Target, an excisionase family DNA binding protein from Prosthecobacter (possibly a single domain): MPTTDHPIVPTQSDVLLAQKSYRILGKLSEGRDAPMGIKIGGQEVEIPGVLCGILFDALAKVAEGKGVALKSIEEEVSPQEAAELLNVSRPFAARLFDEGAFPSRKVGSHRRALASEVIAYKEREKQARLKALEELAAYDQSLNLGIQ

Starting design, an 80-residue minibinder: HEEEEEEEELSEEELKELIQKIEISIIRTEKLIKEFRELYNEEENAGDKEEIMETLYYLMRRLKKAKEKLDELILKLEKQ

Here is the predicted structure of the unmutated complex.
Amino acid sequence: MPTTDHPIVPTQSDVLLAQKSYRILGKLSEGRDAPMGIKIGGQEVEIPGVLCGILFDALAKVAEGKGVALKSIEEEVSPQEAAELLNVSRPFAARLFDEGAFPSRKVGSHRRALASEVIAYKEREKQARLKALEELAAYDQSLNLGIQ
Amino acid sequence: HEEEEEEEELSEEELKELIQKIEISIIRTEKLIKEFRELYNEEENAGDKEEIMETLYYLMRRLKKAKEKLDELILKLEKQ
Repeated sequence: MPTTDHPIVPTQSDVLLAQKSYRILGKLSEGRDAPMGIKIGGQEVEIPGVLCGILFDALAKVAEGKGVALKSIEEEVSPQEAAELLNVSRPFAARLFDEGAFPSRKVGSHRRALASEVIAYKEREKQARLKALEELAAYDQSLNLGIQ
Repeated sequence: HEEEEEEEELSEEELKELIQKIEISIIRTEKLIKEFRELYNEEENAGDKEEIMETLYYLMRRLKKAKEKLDELILKLEKQ
């Protein structure tokens, strides 16, 4: 695999094409994360929705003249890598490992967890908080507290 | 809806029920404030911290209004 940290710096022609492509895809797509098809030489290929968001982001950056790089996430992550995925301090991520917030194992003396499990934890916590906020708002509305 | 418009007609039992419901709302709001404060302290992304802070301001305003309503209802109950 090529290094994911090597940036691609657009030429002026890349910028112009990205501007056009971004505009067209925005009008034709069913949403930022919806699957889309492309046709190359008469062959149709469907792009998974999870990658379409990345494509839209890359087109937007290149349309602004900015360089882009693609980073891949290892299947398993250390506490430091989990902290980066979660956008939290390394001590906080280490605590999540210790508390068993997601499945983990030891590789030698080091802790590892599946990146998918760490990301799923983040998503579960976010959804739980959103649900709690929605429930509180509904309860407040039933009490007519005048909170806007 | 009707309960806010008929404050002087609420029975002692209706006032006690509403007080209980608001106390539950306060407890739930305080729990969420604690959770979002902890999240704020650990979050390192500036944009995400700002979103968390906006949620905290909403919850704090809600808590203030709920406590003010609670005090109002307690006074009404004491006058009966």

The target site comprised a loop at Asn87, Val88 and Ser89, the nearby helical residues Phe92 and Arg95, and a helix from Arg129 to Leu143 leading into a loop at Leu145. The binder faced it with two helices and their connecting loop. Below, residues numbered 80 or lower belong to the binder and higher ones to the target. All structures and binding outcomes here were computed, and none was measured.

The first mutant changed serine 25 to phenylalanine, aspartate 48 to histidine and lysine 69 to aspartate. Ser25, in the first helix, had packed against Tyr139. In the second helix, Asp48 had grazed Asn87 and Lys69 had rested on Leu145. The mutant ranked worse than the starting design. Phe25 spread across Leu136, Tyr139, Asp140 and Leu143, but Arg62 stopped packing on Asp140, and Asp69 hardly reached Leu145. Crowding near Asp140 or the loss of lysine's long aliphatic stem may have been responsible.

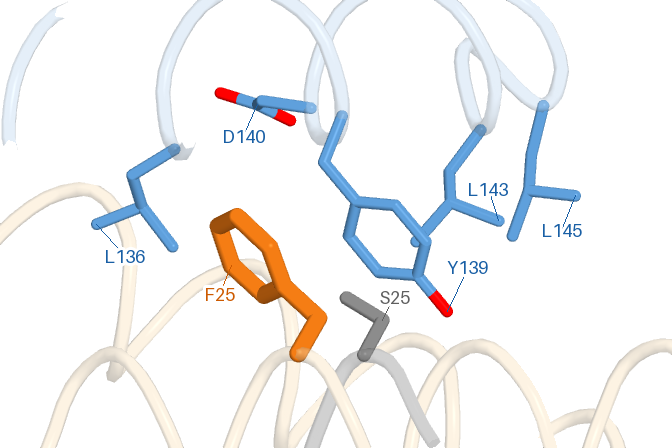
Serine 25 to phenylalanine near Leu136, Tyr139, Asp140 and Leu143, with the old side chain gray, the new one orange and target residues blue. Only one of the repeated predictions is pictured each time, with dashes for its possible hydrogen bonds; the description keeps to bonds found in a majority of the models.

The next mutant changed glutamate 42 to alanine, arginine 62 to glutamine and lysine 65 to leucine. Glu42, ending the first helix, had hydrogen-bonded to Ser89 and touched Phe92. Arg62 had salt-bridged Asp140 and contacted Leu136 and Ile147, while Lys65 had contacted Gly146 and Ile147. Predicted affinity was higher, and all three substitutions were kept. Ala42 formed a backbone-to-backbone hydrogen bond with Ser89, Gln62 hydrogen-bonded to Asp140, and Leu65 brushed Leu145 and Gly146. Removing charges from beside nonpolar surfaces may have helped.

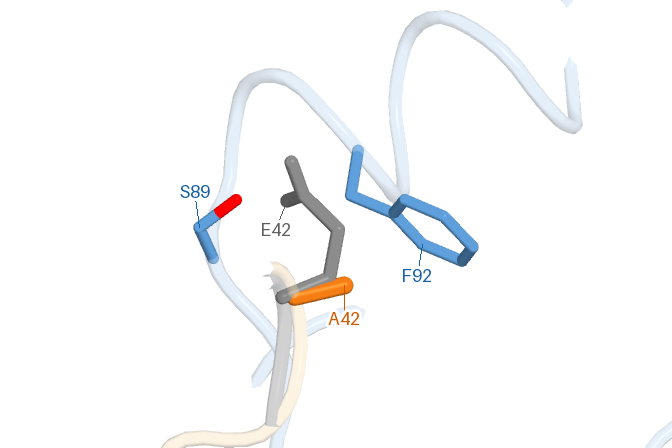
Glutamate 42 to alanine beside Ser89 and Phe92.

Arginine 28 to glycine, alanine 42 to methionine and leucine 59 to phenylalanine followed. Arg28 had skimmed Leu136 and Tyr139, Ala42 had met Ser89 and Phe92, and Leu59, in the second helix, had packed on Leu133. This mutant ranked far worse than the best design so far and could not be placed reliably on the target. Glycine can destabilize a helix and the larger residues may have fitted poorly, but no contacts were available to check either idea.

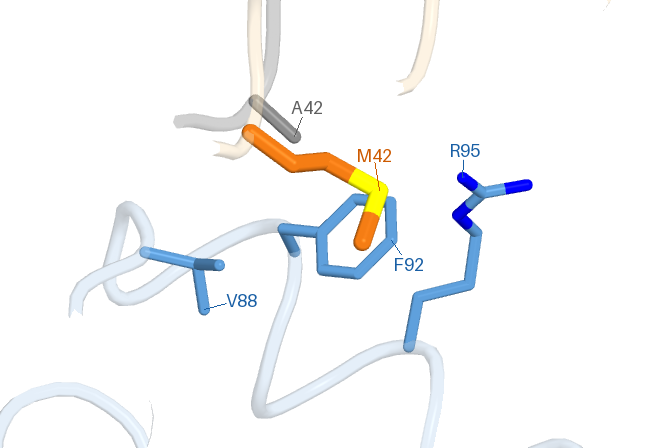
Alanine 42 to methionine, overlaid on the earlier design's pose, near Val88, Phe92 and Arg95.

Another mutant combined arginine 28 to asparagine, aspartate 48 to proline and leucine 59 to isoleucine. The original residues had lightly touched Leu136 and Tyr139, grazed Asn87 and packed on Leu133, respectively. It was predicted to bind far worse, with no dependable binding arrangement. All three replacements generally favor helices less than the originals, which might have mattered.

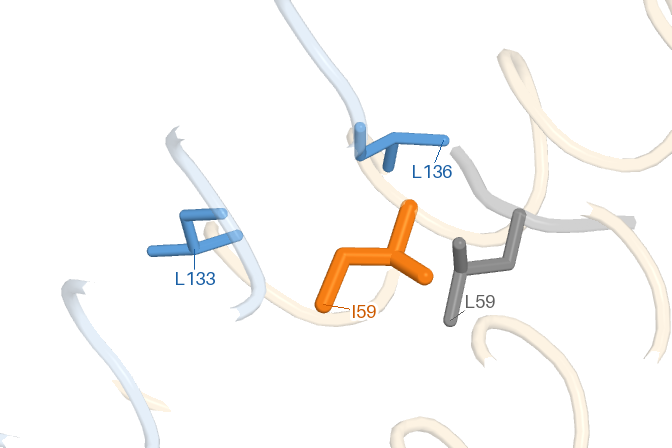
Leucine 59 to isoleucine near Leu133 and Leu136.

Arginine 28 to leucine was then joined with glutamate 43 to leucine and leucine 59 to valine. Besides the contacts of Arg28 with Leu136 and Tyr139 and of Leu59 with Leu133, this involved a hydrogen bond from the loop residue Glu43 to Asn87. The mutant ranked far worse, and its position on the target was uncertain. These last three mutants all altered both 28 and 59, so the effects of those positions could not be separated.

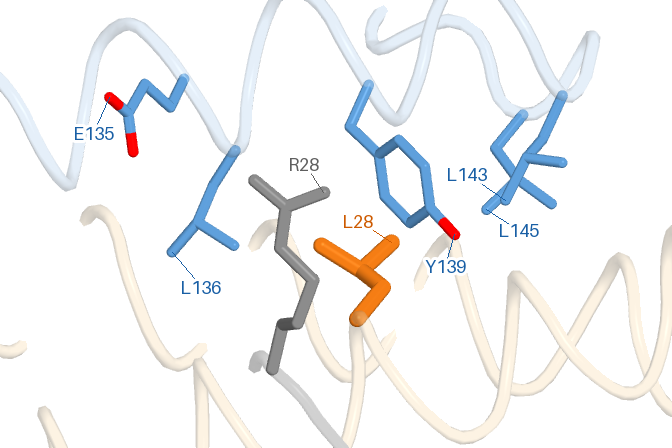
Arginine 28 to leucine near Glu135, Leu136 and Tyr139.

The following mutant changed phenylalanine 36 to aspartate and tyrosine 58 to tryptophan. Phe36, in the first helix, had lain against Arg129 and Leu133, and Tyr58, in the second, had just reached Ala137. The modelled interaction got stronger, and both substitutions were carried forward. Asp36 formed a salt bridge with Arg129, while Trp58 packed on Leu136 and Ala137. Charge pairing and the larger ring's coverage of nonpolar surface could each have contributed.

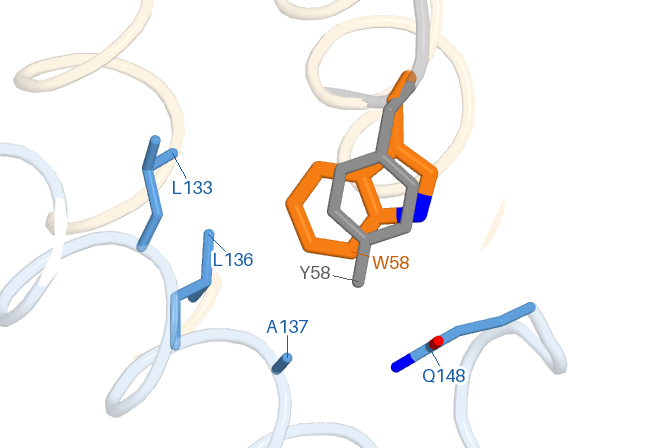
Tyrosine 58 to tryptophan near Leu133, Leu136 and Ala137.

Next came arginine 28 to methionine, glutamate 43 to serine and glutamate 44 to methionine. Arg28 had skimmed Leu136 and Tyr139, and Glu43 by now only grazed Asn87. Glu44 had shared a backbone hydrogen bond with Asn87 and packed on Val88 and Ser89. This mutant ranked better and became the best design so far. Met28 packed on Leu136 and Tyr139, Ser43 lightly touched the target loop, and Met44 added packing on Asn87. Ile22 gained contact with Leu145, although Leu39 left Arg129. Flexible, uncharged methionine plausibly suited the nonpolar patch at Leu136 better than arginine had.

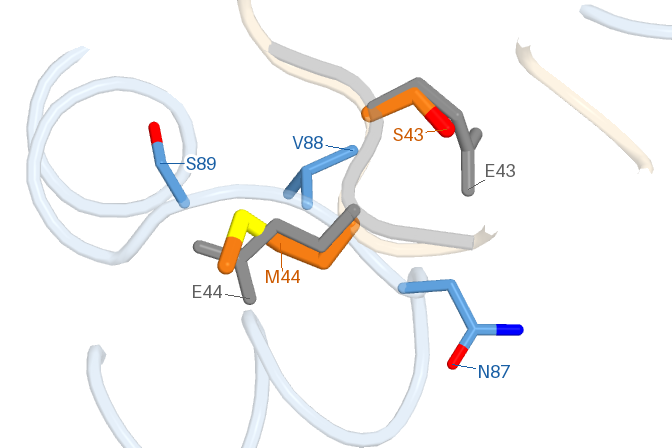
Glutamate 44 to methionine and glutamate 43 to serine beside Asn87, Val88 and Ser89.

Three first-helix substitutions followed: isoleucine 24 to valine, methionine 28 to glutamine and glutamate 38 to phenylalanine. Ile24 had packed on Tyr139, Met28 on Leu136 and Tyr139, and Glu38 had brushed Phe92 and Arg95. Predicted affinity was lower. Val24 still met Tyr139 and Phe38 packed on Phe92 and Arg95, but polar Gln28 retained only a faint touch on Leu136. That lost packing may have outweighed anything the new ring offered.

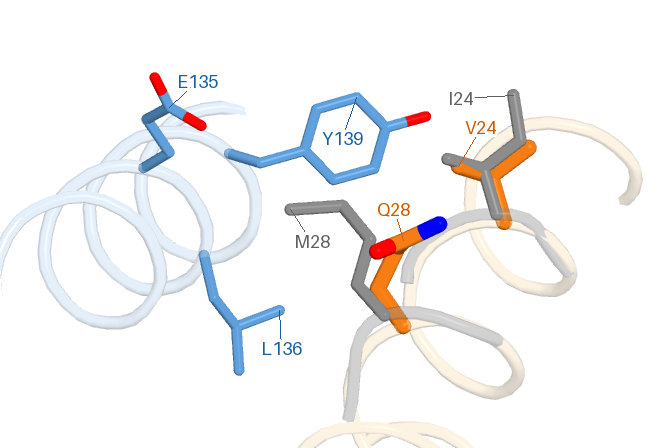
Methionine 28 to glutamine and isoleucine 24 to valine near Glu135, Leu136 and Tyr139.

The next mutant changed lysine 21 to serine, alanine 42 to leucine and aspartate 48 to methionine. Lys21 had made a backbone hydrogen bond to Tyr139 and packed on Leu143, Ala42 had met Ser89 and Phe92, and Asp48 had grazed Asn87. The modelled interaction got much weaker. All three replacements kept the same partners, so the contacts did not explain the decline.

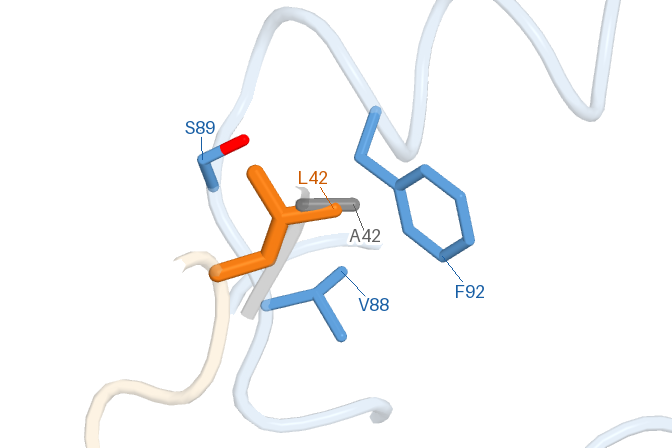
Alanine 42 to leucine near Val88, Ser89 and Phe92.

In the second helix, tryptophan 58 to glutamine was paired with alanine 66 to tyrosine. Trp58 had covered Leu136 and Ala137, whereas Ala66 had scarcely touched Leu145. The pair was predicted to bind far worse. Gln58 held no stable contact. Tyr66 packed on Leu136 and Asp140 and hydrogen-bonded to the latter, but Ser25 lost its own hydrogen bond to Asp140, Thr29 left Leu136 and Leu59 left Leu133. The tyrosine may have wedged the helices apart just as the tryptophan's packing was removed.

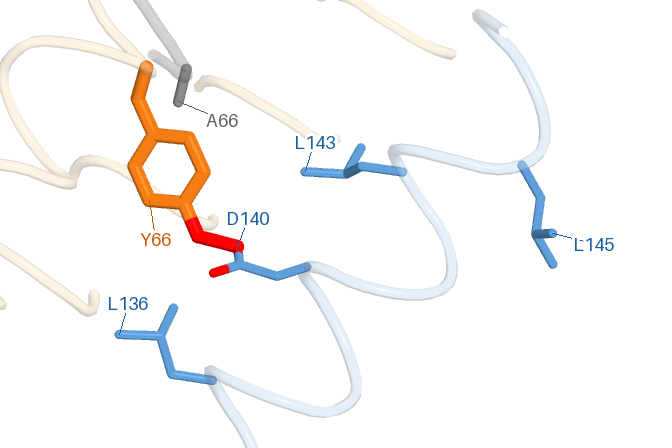
Alanine 66 to tyrosine near Leu136, Asp140, Leu143 and Leu145.

Glutamate 38 to methionine, alanine 42 to isoleucine and leucine 59 to alanine were then combined. Glu38 had brushed Phe92 and Arg95, Ala42 had met Ser89 and Phe92, and Leu59 had packed on Leu133. Predicted affinity was much lower. Ile42 added Val88 and Leu39 regained Arg129, but neither Met38 nor Ala59 stayed in contact, and Leu32 lost Ala132 and Leu136. Shortening residue 59 may have loosened the hydrophobic center of the interface.

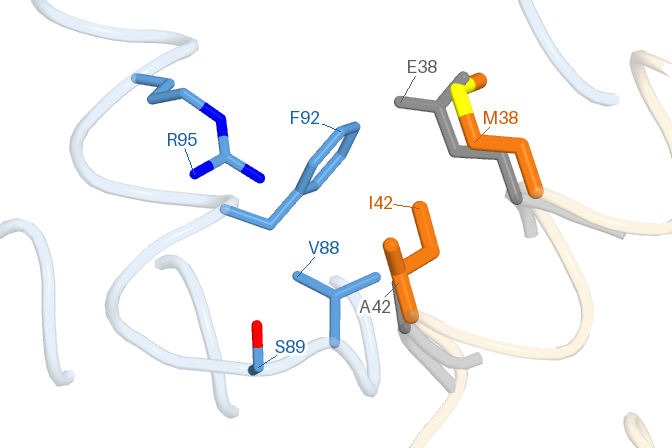
Alanine 42 to isoleucine and glutamate 38 to methionine near Val88, Ser89, Phe92 and Arg95.

Alanine 42 to isoleucine appeared again, with glutamate 9 to methionine and methionine 44 to glutamate. Glu9 had made no lasting target contact, Ala42 had met Ser89 and Phe92, and Met44 had lain along Asn87, Val88 and Ser89. The ranking was essentially unchanged, and the mutant was not adopted. Met9 remained off the target. Ile42 packed on Val88 and Phe92 without the Ser89 hydrogen bond, and Glu44 kept the backbone bond to Asn87. Glu51 and Leu39 gained contacts with Arg129. Isoleucine thus seemed tolerable at 42, pointing toward the other substitutions in the preceding mutant.

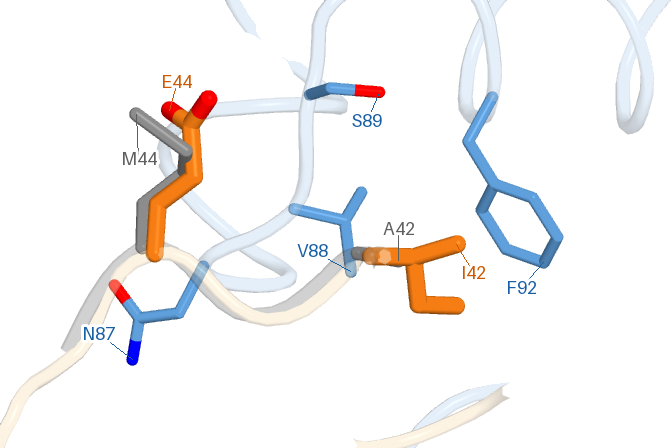
Methionine 44 to glutamate and alanine 42 to isoleucine near Asn87, Val88, Ser89 and Phe92.

A further mutant changed isoleucine 22 to valine, asparagine 45 to aspartate and leucine 65 to tryptophan. Ile22 had packed on Leu143 and Leu145, Asn45 had grazed Asn87, and Leu65 had by now settled on Leu145. It was predicted to bind about equally well, and the best design so far stood. Val22 only brushed Leu143, Asp45 still grazed Asn87, and Trp65 packed on Gly146 and Ile147. The new packing may have offset what was lost.

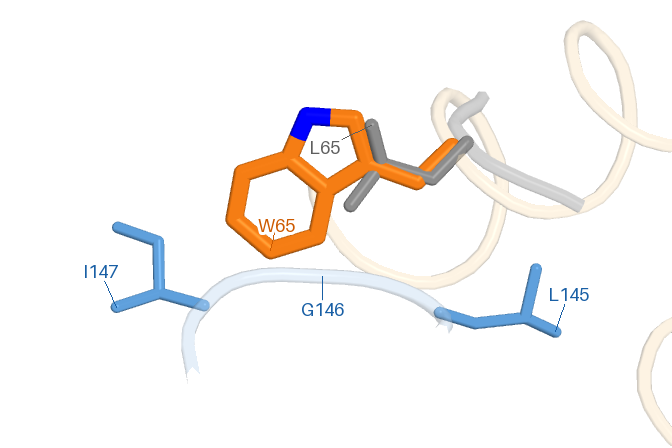
Leucine 65 to tryptophan near Leu145, Gly146 and Ile147.

Lysine 21 to tryptophan, threonine 29 to lysine and methionine 44 to tryptophan came next. Lys21 had contacted Tyr139 and Leu143, Thr29 had packed on Leu136, and Met44 had lined the Asn87 loop. This mutant ranked far worse. Both tryptophans kept the backbone hydrogen bonds, and Lys29 salt-bridged Asp140. However, Gln62 lost its bond to Asp140 and Trp58 left Leu136 and Ala137, suggesting that the lysine had displaced part of the second helix.

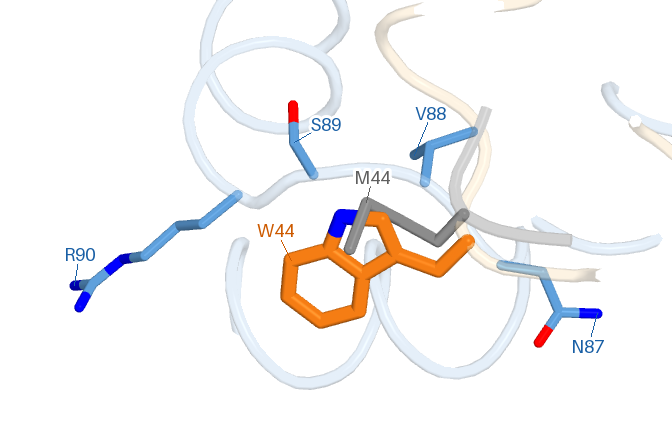
Methionine 44 to tryptophan near Asn87, Val88, Ser89 and Arg90.

Serine 25 to leucine and threonine 29 to tyrosine were combined with leucine 65 to glutamate. Ser25 had touched Tyr139 and hydrogen-bonded to Asp140, while Thr29 had packed on Leu136 and Leu65 on Leu145. The modelled interaction got far weaker. Leu25 packed on Tyr139, Asp140 and Leu143, Tyr29 hydrogen-bonded to Asp140, and Glu65 shifted to Ile147. Trp58 again lost both partners, and Ile22 lost Leu143. Added bulk at 25 and 29 probably disturbed the surrounding fit.

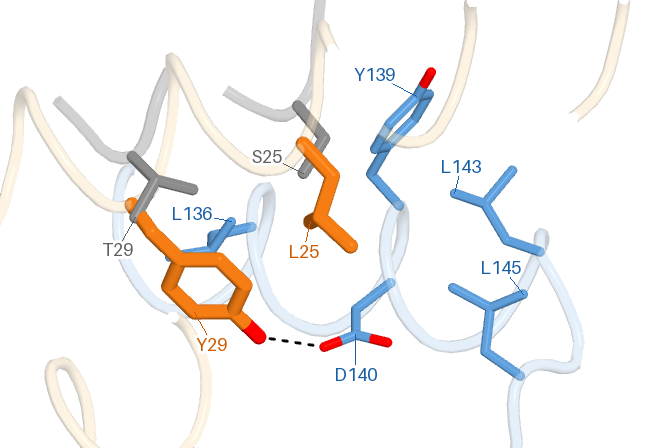
Serine 25 to leucine and threonine 29 to tyrosine near Leu136, Tyr139, Asp140 and Leu143.

Another mutant changed serine 43 to aspartate, methionine 44 to valine and threonine 55 to phenylalanine. Ser43 had brushed Asn87 and Val88, and Met44 had lined the same loop. Thr55, in the second helix, had hydrogen-bonded to Arg129 and packed on Leu133. Predicted affinity fell sharply. Asp43 and Asp48 gained hydrogen bonds to Asn87, but Val44 lacked the backbone bond to it, and Phe55 packed on Arg129 and Leu133 without hydrogen bonding. Either lost bond might have mattered.

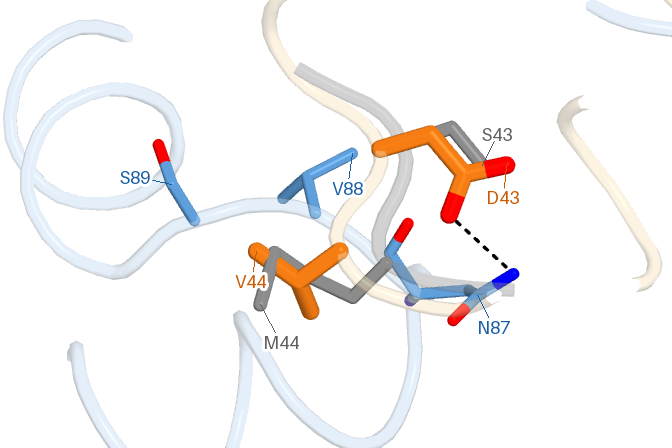
Methionine 44 to valine and serine 43 to aspartate beside Asn87, Val88 and Ser89.

Serine 25 to tryptophan, threonine 29 to leucine and leucine 59 to tryptophan were also introduced together. Ser25 had contacted Tyr139 and Asp140, Thr29 had met Leu136, and Leu59 had met Leu133. The mutant was predicted to bind far worse and yielded no trustworthy arrangement on the target. Three enlarged side chains may have overfilled the center of the interface.

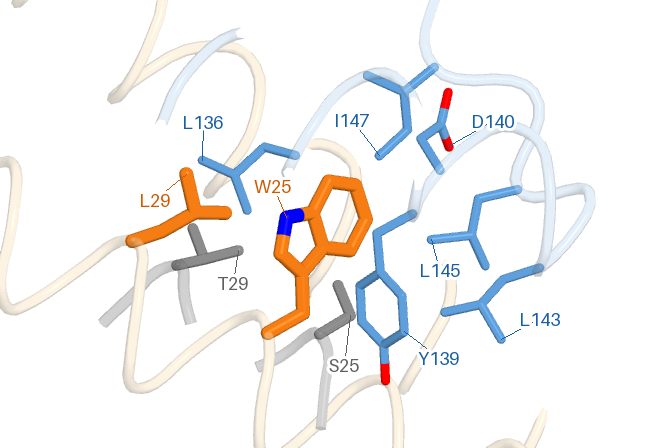
Serine 25 to tryptophan and threonine 29 to leucine near Leu136, Tyr139, Asp140 and Leu143.

The best design overall carried Met28, Asp36, Ala42, Ser43, Met44, Trp58, Gln62 and Leu65. It ranked far better than the starting design, and its interface was predicted with confidence.

Final design: HEEEEEEEELSEEELKELIQKIEISIIMTEKLIKEDRELYNASMNAGDKEEIMETLYWLMRQLKLAKEKLDELILKLEKQ

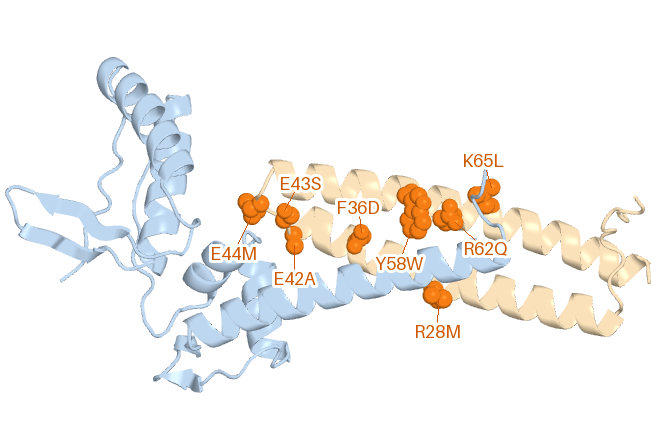
The final complex, with the target pale blue, the binder pale orange and side chains that differ from the start as orange spheres.

Because substitutions were always made in groups, individual preferences remained inferences. The predictions favored hydrophobic cover of the target helix: Leu32 and Leu59 on Leu133, Met28 and Trp58 around Leu136, and Ile24 on Tyr139, with Ile22, Leu65 and the stem of Lys69 at Leu145. They favored Asp36 and Thr55 as polar partners for Arg129, and neutral Ser25 and Gln62 for Asp140. At the target loop, the favored design made backbone hydrogen bonds from positions 42 and 44 to Ser89 and Asn87, with some latitude in those side chains. The predictions argued against enlarging 25 or 29, replacing Leu59, placing a polar residue at 28, or gaining new contacts at the expense of the packing by Trp58.